# Designing a minibinder for a Pseudomonas DUF4440 protein

Our target is a DUF4440 domain-containing protein from an unclassified Pseudomonas.

Target sequence: MLRSIGLALLVAGGLVSTAWANSDEEQILTLEQQWVDASAKGDSAFIRHLLDDAFVNINVQGVIRDKSTVLSARPLPAGASQTLSGLIVRLHGDMAVVTGTNTVHMDISASPVAVVFTDVYSKHNGQWHAISSQETIRP

Starting binder: DELRFLLDLLADGDVSEEVQRIITARMVIALQYPEFRREFARIFRELLRKYKRAKDPEERARLKKQLRELLNIKKYHEYFFGDDDDEEEEEDD

Here is the predicted structure of the unmutated complex.
Amino acid sequence: MLRSIGLALLVAGGLVSTAWANSDEEQILTLEQQWVDASAKGDSAFIRHLLDDAFVNINVQGVIRDKSTVLSARPLPAGASQTLSGLIVRLHGDMAVVTGTNTVHMDISASPVAVVFTDVYSKHNGQWHAISSQETIRP
Amino acid sequence: DELRFLLDLLADGDVSEEVQRIITARMVIALQYPEFRREFARIFRELLRKYKRAKDPEERARLKKQLRELLNIKKYHEYFFGDDDDEEEEEDD
């Protein structure tokens, strides 16, 4: 991994660059986008680092999933897109709650589906990790 | 009848993006139910047969768009609900 020199010098990119230059809110907003991007390309190493070991998710079916299950989830098919909007970060010390909308297009011409979510982060050793998330399809 | 009407709305493009999203979400959620899955499959097969027979380019384009909408709704359902139905919806021979 590009853990030391590249991270320090690439302020405009990467998780570590964000942690050095940005407020907690900005860091979390960056992590949300990086999470989407990593999911889209199957970057399980990034997601494994982002998620706390006790991470839990409730998916749109109402099923409770642990970290290993989420890491095994199928990505969206090629040609699909995701757009985050309406993100609100609420900071409470070393905890943060994020709400927002992920608008999914199955392909460029598809009618979209919106997923509304809540993500919970905790900060340990100066780094934010996701500890919970819940999703629902907005009808 | 109802599914066909909603597909016509999506294919015509006269509805707002918000209405398109609402219709799509409701169909994606409705695919959890076996009776809706059966009707969905019946309409898909009907449209596919019409597409294969159609000679008029405008009719073919409209049918192709409707088939694409159904395929996308199915893909959304598989992505969001994919483990909720492994049962056969039509007979296997």
């Amino acid at each position: 991994m590009l853990r030391s020199i590249g991270l320090a010098l690439l302020v405009a990119g990467g998780l570590v660059s964000t942690a050095w230059a940005n407020s907690d809110e900005e860091q979390i907003l960056t992590l949300e986008q990086q999470w989407v991007d990593a999911s889209a390309k199957g970057d399980s190493a990034f997601i494994r680092h982002l998620l706390d070991d006790a991470f839990v998710n409730i998916n749109v079916q109402g099923v409770i999933r642990d970290k290993s299950t989420v890491l095994s989830a199928r990505p969206l098919p090629a040609g699909a897109s995701q757009t985050l909007s309406g993100l609100i970060v609420r900071l409470h010390g070393d905890m943060a709650v994020v709400t927002g909308t992920n608008t999914v297009h199955m392909d460029i011409s598809a009618s979209p589906v919106a997923v509304v979510f809540t993500d919970v982060y905790s900060k340990h050793n100066g780094q934010w990790h996701a500890i919970s998330s819940q999703e629902t399809i907005r009808p | 009848d109802e599914l066909r009407f909603l597909l016509d709305l999506l294919a015509d493009g006269d509805v707002s993006e918000e209405v398109q999203r609402i219709i799509t979400a409701r169909m994606v959620i409705a695919l959890q139910y076996p009776e809706f899955r059966r009707e969905f499959a019946r309409i898909f097969r009907e449209l596919l047969r019409k597409y294969k027979r159609a000679k008029d380019p405008e009719e073919r384009a409209r049918l192709k768009k409707q088939l694409r909408e159904l395929l996308n709704i199915k893909k959304y359902h598989e992505y969001f609900f994919g483990d909720d139905d492994d049962e056969e919806e039509e007979e296997d021979d």

Nothing here rests on measurement; every structure and effect is a prediction.

## Step 1

We begin with isoleucine 22 to valine, glutamate 69 to valine, lysine 75 to proline and tyrosine 79 to valine in the binder: a large predicted regression. In the starting design, our first parent, Ile22, Lys75 and Tyr79 touch the target's Pro139, Met106 and Leu76, respectively. The variant has no reliable pose. Proline may disrupt helix 4, but we cannot separate the causes.

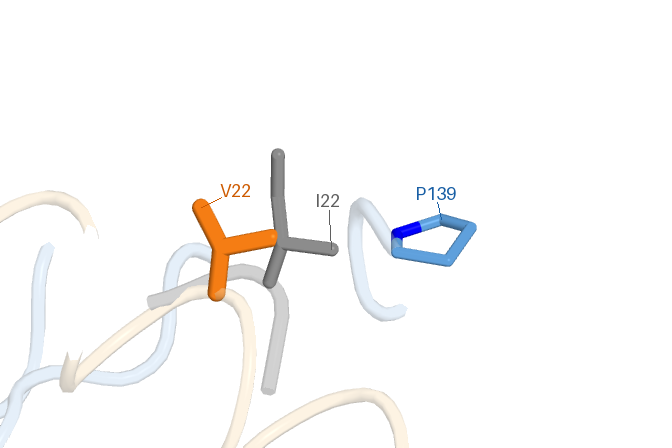
Isoleucine 22 to valine, overlaid on the parent's pose near Pro139, with the old side chain gray, the new orange and target residues blue. Each close-up shows one of several predicted models, with close polar atoms joined by dashes; a bond that most other predictions lack is treated as absent in the text.

## Step 2

Tyrosine 76 to methionine with aspartate 83 to glutamate is expected to raise affinity. Tyr76, in helix 4, hydrogen-bonds to the target's backbone. Methionine gives that up but lies against the target's His105, Met106, Pro112 and Val113, perhaps fitting better because it is flexible. The binder's Glu83 makes no lasting contact. This becomes the parent.

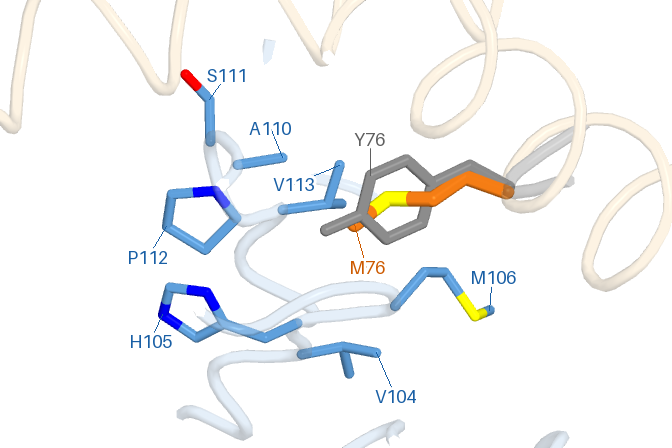
Tyrosine 76 to methionine, among target residues including Met106, Pro112 and Val113.

## Step 3

Next come leucine 10 to threonine, arginine 21 to valine and arginine 68 to asparagine: predicted binding worsens. In helix 2, residue 21 trades the target's Val113 and Ala114 for Pro112. Residue 68 loses its salt bridge to the target's Asp107, a plausible cost, since asparagine is short and neutral. We keep the parent.

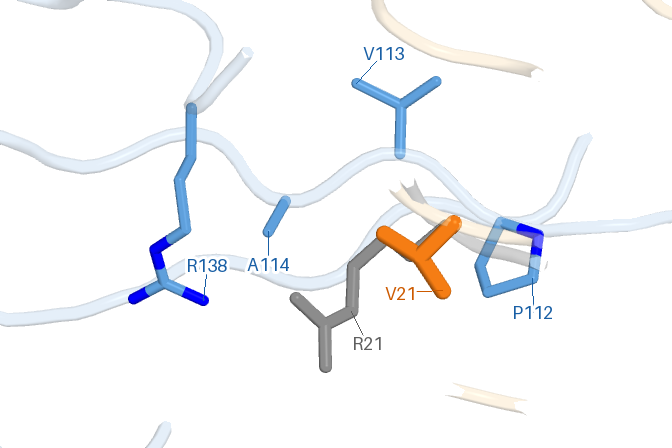
Arginine 21 to valine, beside the target's Pro112, Val113, Ala114 and Arg138.

## Step 4

Once isoleucine 22 to asparagine and phenylalanine 80 to asparagine are introduced, the modelled interaction weakens sharply. No convincing pose remains. The parent's Phe80 rests on the target's Val60, Val115 and Ile137, a greasy patch where an amide would probably shed water for little return.

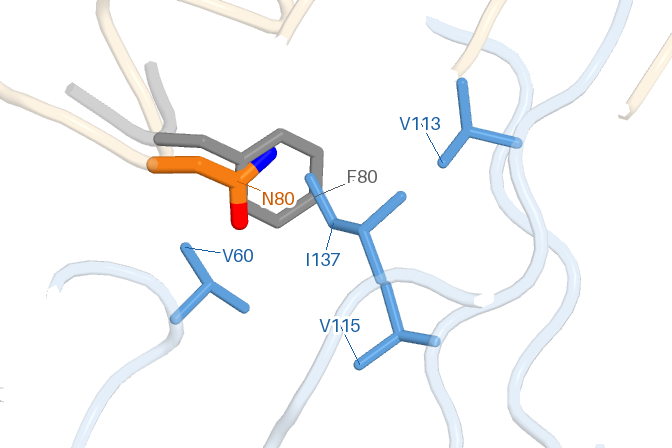
Phenylalanine 80 to asparagine, with the target's Val60, Val113, Val115 and Ile137.

## Step 5

For glutamine 20 to lysine, isoleucine 22 to threonine, phenylalanine 80 to leucine and aspartate 92 to glutamate, the model expects binding to rise. Leu80 stays hydrophobic and keeps the target's Val115 and Ile137, while Thr22 still meets the target's Pro139. The binder's Arg21 also loses its like-charge encounter with the target's Arg138. No single substitution can claim the gain, and we carry all four forward.

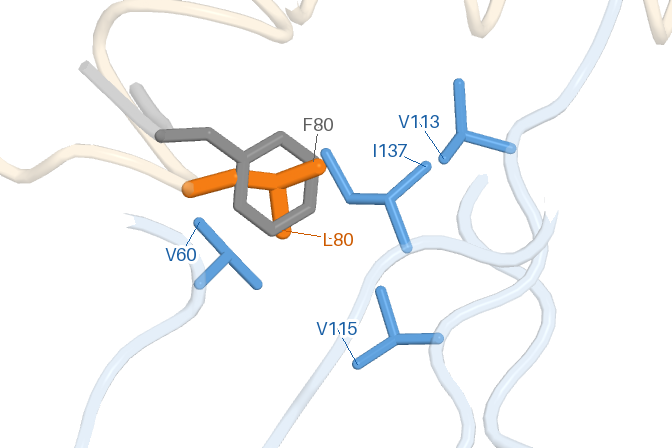
Phenylalanine 80 to leucine, with the target's Val60, Val113, Val115 and Ile137.

## Step 6

Combining arginine 21 to lysine, leucine 80 to histidine, phenylalanine 81 to leucine and aspartate 84 to histidine severely compromises predicted affinity. The pose becomes uncertain. The parent's Leu80 and Phe81 both cover the target's Ile137, and its Asp84 pairs with the target's Arg74. Disturbing hydrophobic cover and charge pairing together may be too much.

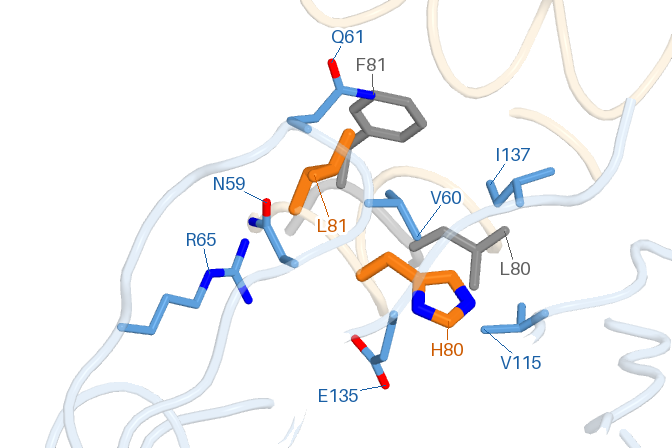
Phenylalanine 81 to leucine and leucine 80 to histidine, near the target's Val60, Gln61, Val115 and Ile137.

## Step 7

Now take lysine 20 to leucine, threonine 24 to glutamate, valine 28 to leucine and leucine 80 to aspartate: a large predicted step back from the parent. The model cannot place this binder with confidence. Aspartate puts a charge where Leu80 meets the target's Val115 and Ile137, which is likely costly, though helix 2 changes too.

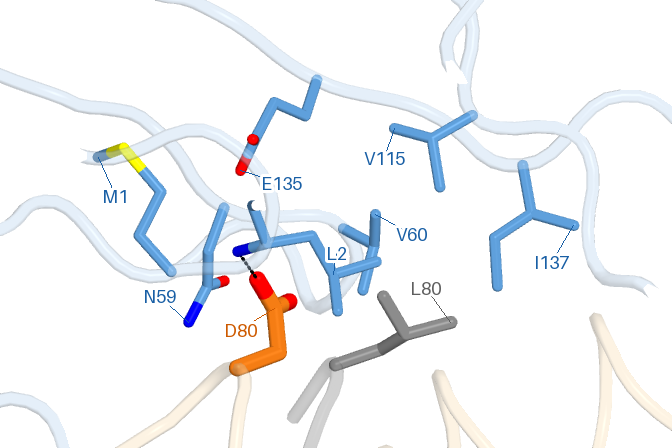
Leucine 80 to aspartate, near the target's Val60, Val115 and Ile137.

## Step 8

Together, glutamate 69 to asparagine, asparagine 72 to proline, lysine 75 to arginine and phenylalanine 81 to tyrosine are expected to lower affinity greatly. In the parent, Glu69 and Asn72 sit against the target's loop at Ala110; the variant finds no dependable pose. Proline, lacking a backbone amide hydrogen, may distort helix 4 just there.

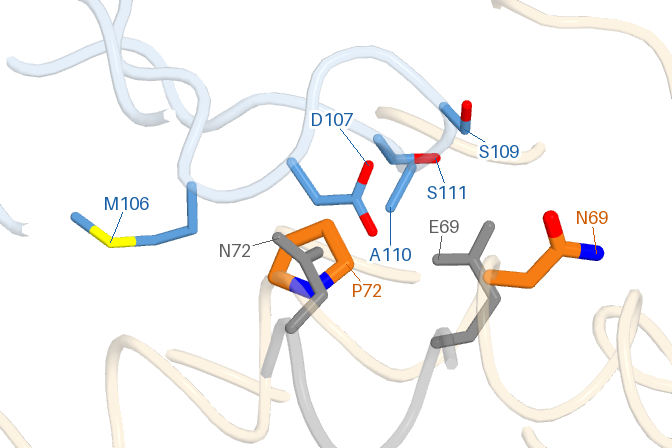
Asparagine 72 to proline and glutamate 69 to asparagine, overlaid on the parent's pose near the target's Ala110 and Ser111.

## Step 9

We turn to arginine 68 to valine, lysine 75 to leucine and glutamate 83 to alanine: predicted binding gets much worse. Leu75 preserves contact with the target's Met106, and residue 83 still only grazes the target's Arg74. Val68, however, cannot form the salt bridge to the target's Asp107, which makes it the leading suspect.

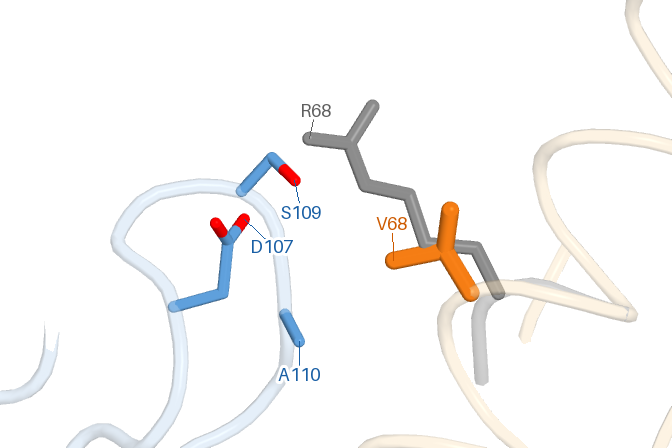
Arginine 68 to valine, beside the target's Asp107, Ser109 and Ala110.

## Step 10

With leucine 80 to isoleucine and phenylalanine 81 to tryptophan in place, the modelled interaction weakens greatly. Both new side chains touch the target's Val60, but both lose its Ile137, and residue 80 also leaves the target's Val115. Being hydrophobic is apparently not enough here; shape seems to matter.

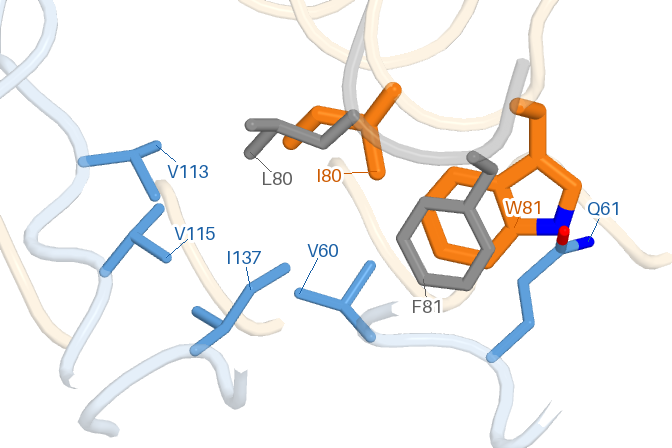
Phenylalanine 81 to tryptophan and leucine 80 to isoleucine, with the target's Val60, Gln61, Val115 and Ile137.

## Step 11

For arginine 68 to histidine, asparagine 72 to tyrosine, methionine 76 to tyrosine and aspartate 84 to glutamine, the model expects binding to fall steeply. No trustworthy pose emerges. The charges that paired with the target's Asp107 and Arg74 are gone, and the new rings may crowd the region around the target's Met106.

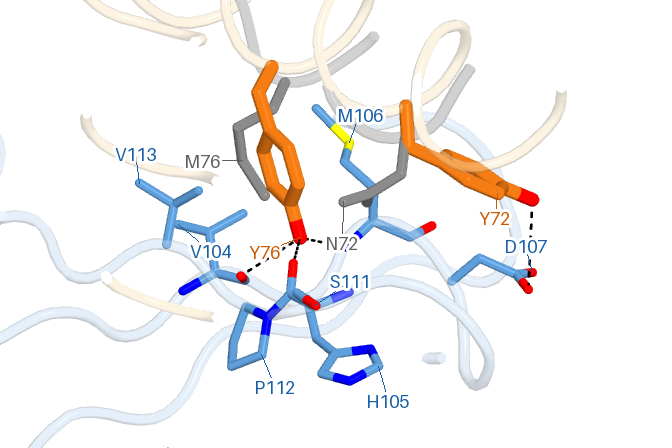
Methionine 76 to tyrosine and asparagine 72 to tyrosine, near the target's Met106, Ser111 and Val113.

## Step 12

Combining arginine 21 to methionine, glutamine 66 to lysine and asparagine 72 to alanine boosts predicted affinity. Met21 keeps contact with the target's Pro112 without carrying a charge, and Lys66 has no steady partner. Ala72 gives up a hydrogen bond to the backbone of the target's Ser111, but is small and favors helices. Meanwhile, the binder's Glu83 gains a salt bridge to the target's Arg74. The credit cannot be divided, and this is our new parent.

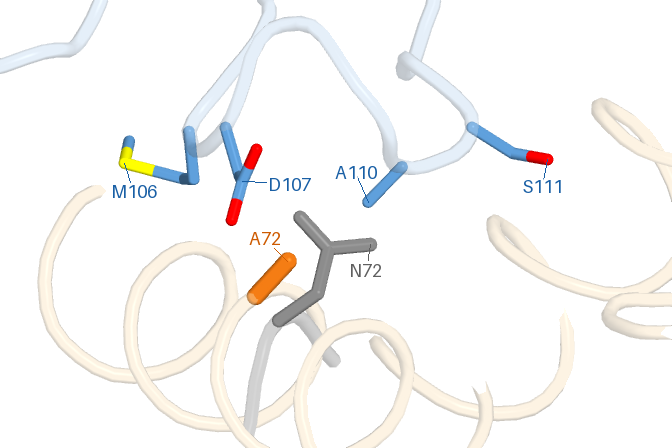
Asparagine 72 to alanine, beside the target's Met106, Asp107, Ala110 and Ser111.

## Step 13

Consider methionine 21 to leucine, lysine 65 to methionine, tyrosine 79 to tryptophan and leucine 80 to valine: a large predicted regression. Leu21 and Trp79 both reach more of the target. But Met65 loses a hydrogen bond to the backbone of the target's Ser109, and Val80 swaps the target's Ile137 for Val60. That shift echoes step 10, suggesting that beta-branched side chains fit position 80 poorly.

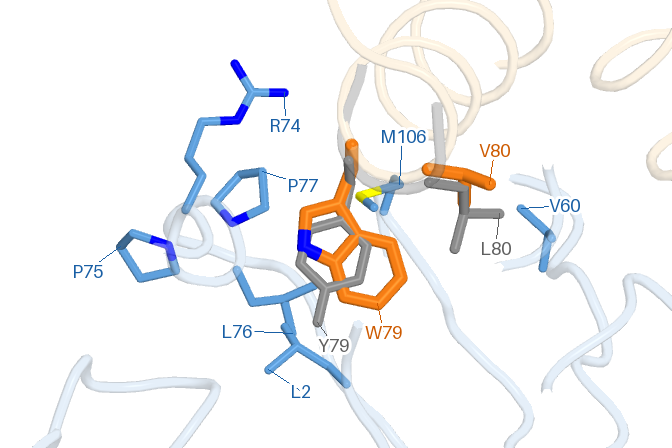
Tyrosine 79 to tryptophan and leucine 80 to valine, with the target's Val60, Leu76, Pro77 and Met106.

## Step 14

Glutamate 2 to leucine, glutamate 69 to isoleucine and glutamate 87 to aspartate are expected to leave affinity about the same. Binder positions 2 and 87 have no stable target contact. Ile69 still leans on the target's Ala110 but drops the hydrogen bond to its Ser111, so that bond looks dispensable. The parent stays.

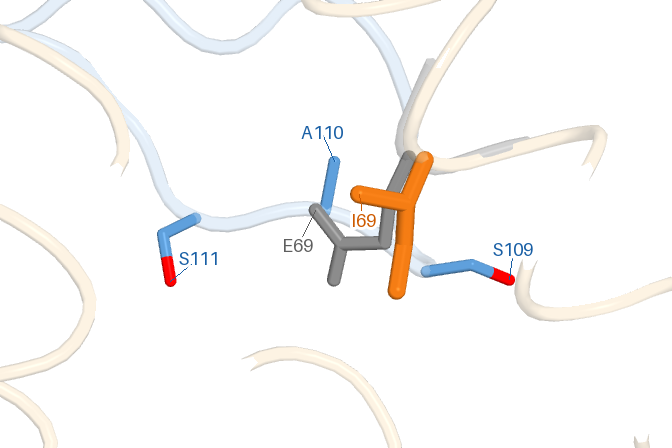
Glutamate 69 to isoleucine, beside the target's Ser109, Ala110 and Ser111.

## Step 15

Here we have threonine 22 to alanine, methionine 76 to leucine and glutamate 78 to arginine: predicted binding roughly holds. Leu76 covers the target's Val104, Met106 and Val113 as methionine does, suggesting either aliphatic chain serves. Ala22 only brushes the target's Pro139, and Arg78 approaches the like-charged target Arg74, with no evident net cost. We keep the parent.

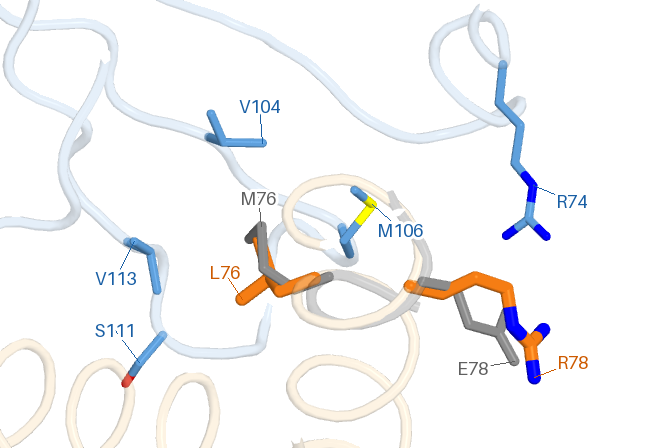
Methionine 76 to leucine and glutamate 78 to arginine, with the target's Arg74, Val104, Met106 and Val113.

## Step 16

Once arginine 68 to asparagine, methionine 76 to phenylalanine and tyrosine 79 to glutamine are introduced, the modelled interaction weakens markedly. Phe76 spreads onto the target's His105 and Pro112, while Gln79 exchanges contact with the target's Pro77 for a backbone hydrogen bond to its Arg74. Asn68 again forfeits the salt bridge to the target's Asp107, a loss the new contacts apparently cannot repay.

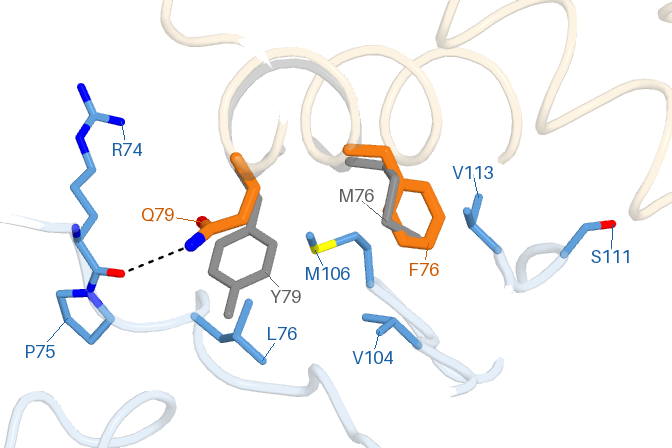
Tyrosine 79 to glutamine and methionine 76 to phenylalanine, near the target's Arg74, Leu76, Met106 and Val113.

## Step 17

For lysine 20 to glutamine, valine 28 to alanine, phenylalanine 81 to tyrosine and glutamate 83 to lysine, the model expects binding to fall a long way. Tyr81 keeps the target's Val60 and Gln61 but, like tryptophan earlier, loses its Ile137. Ala28 also withdraws from the target, and the charge reversal at 83 ends the pairing with the target's Arg74. Any of these could contribute.

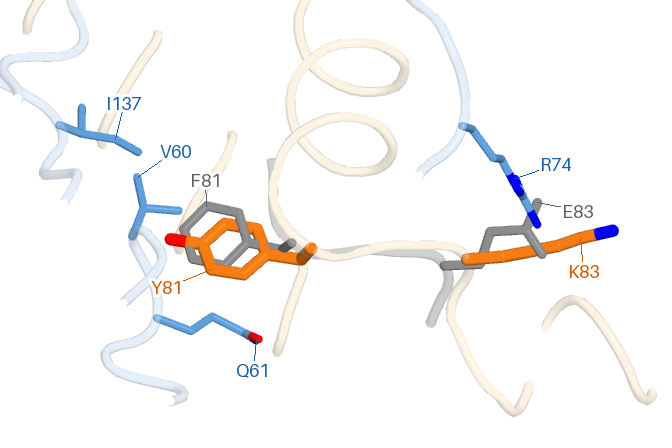
Phenylalanine 81 to tyrosine and glutamate 83 to lysine, with the target's Val60, Gln61, Arg74 and Ile137.

## Step 18

Combining valine 15 to phenylalanine, arginine 53 to alanine, glutamate 69 to isoleucine and glutamate 78 to glutamine leaves predicted affinity essentially intact. Only Ile69 steadily touches the target, again at Ala110. The binder's Glu83 loses its salt bridge to the target's Arg74, so that pairing seems optional. The parent stays.

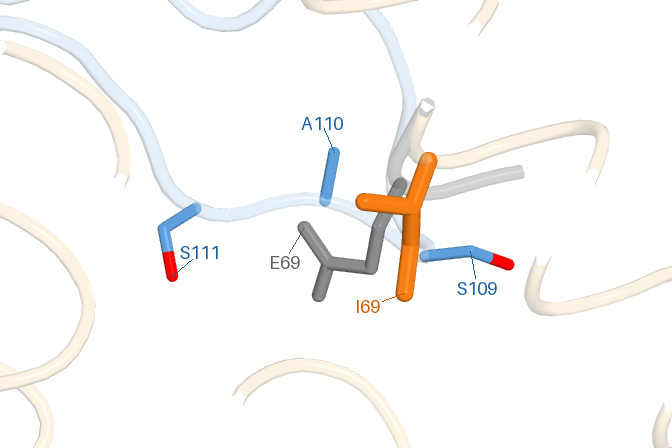
Glutamate 69 to isoleucine, with the target's Ser109, Ala110 and Ser111.

## What this target wants

The best design is the one from step 12, which also carries the substitutions of steps 2 and 5. It is predicted to bind far better than the start, with a confidently modelled interface.

Final binder: DELRFLLDLLADGDVSEEVKMTITARMVIALQYPEFRREFARIFRELLRKYKRAKDPEERARLKKKLRELLAIKKMHEYLFGEDDDEEEEEED

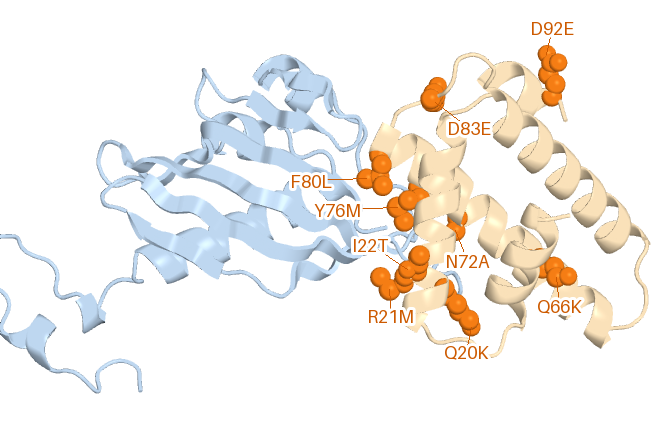
The final complex, with the target pale blue, the binder pale orange and side chains that differ from the start as orange spheres.

Because substitutions always come in groups, our lessons are inferences. The predictions favor an interface carried mainly by helix 4. They favor Leu80 and Phe81 over the target's Ile137, methionine or leucine at 76 against the target's Val104, Met106 and Val113, and Tyr79 against the target's Leu76 and Pro77. They also favor the long, positive Arg68 opposite the target's Asp107, since every design that replaces it fares worse.

Around this core, the best design uses a small Ala72, and Met21 and Thr22 against the target's Pro112 and Pro139. Binder position 69 accepts glutamate or isoleucine.

The predictions argue against polar, charged or beta-branched residues at binder position 80, replacing Phe81, aromatic rings at 76, and proline within helix 4. Touching more of the target appears to matter less than covering its hydrophobic patches with the right shapes and keeping a partner for its Asp107.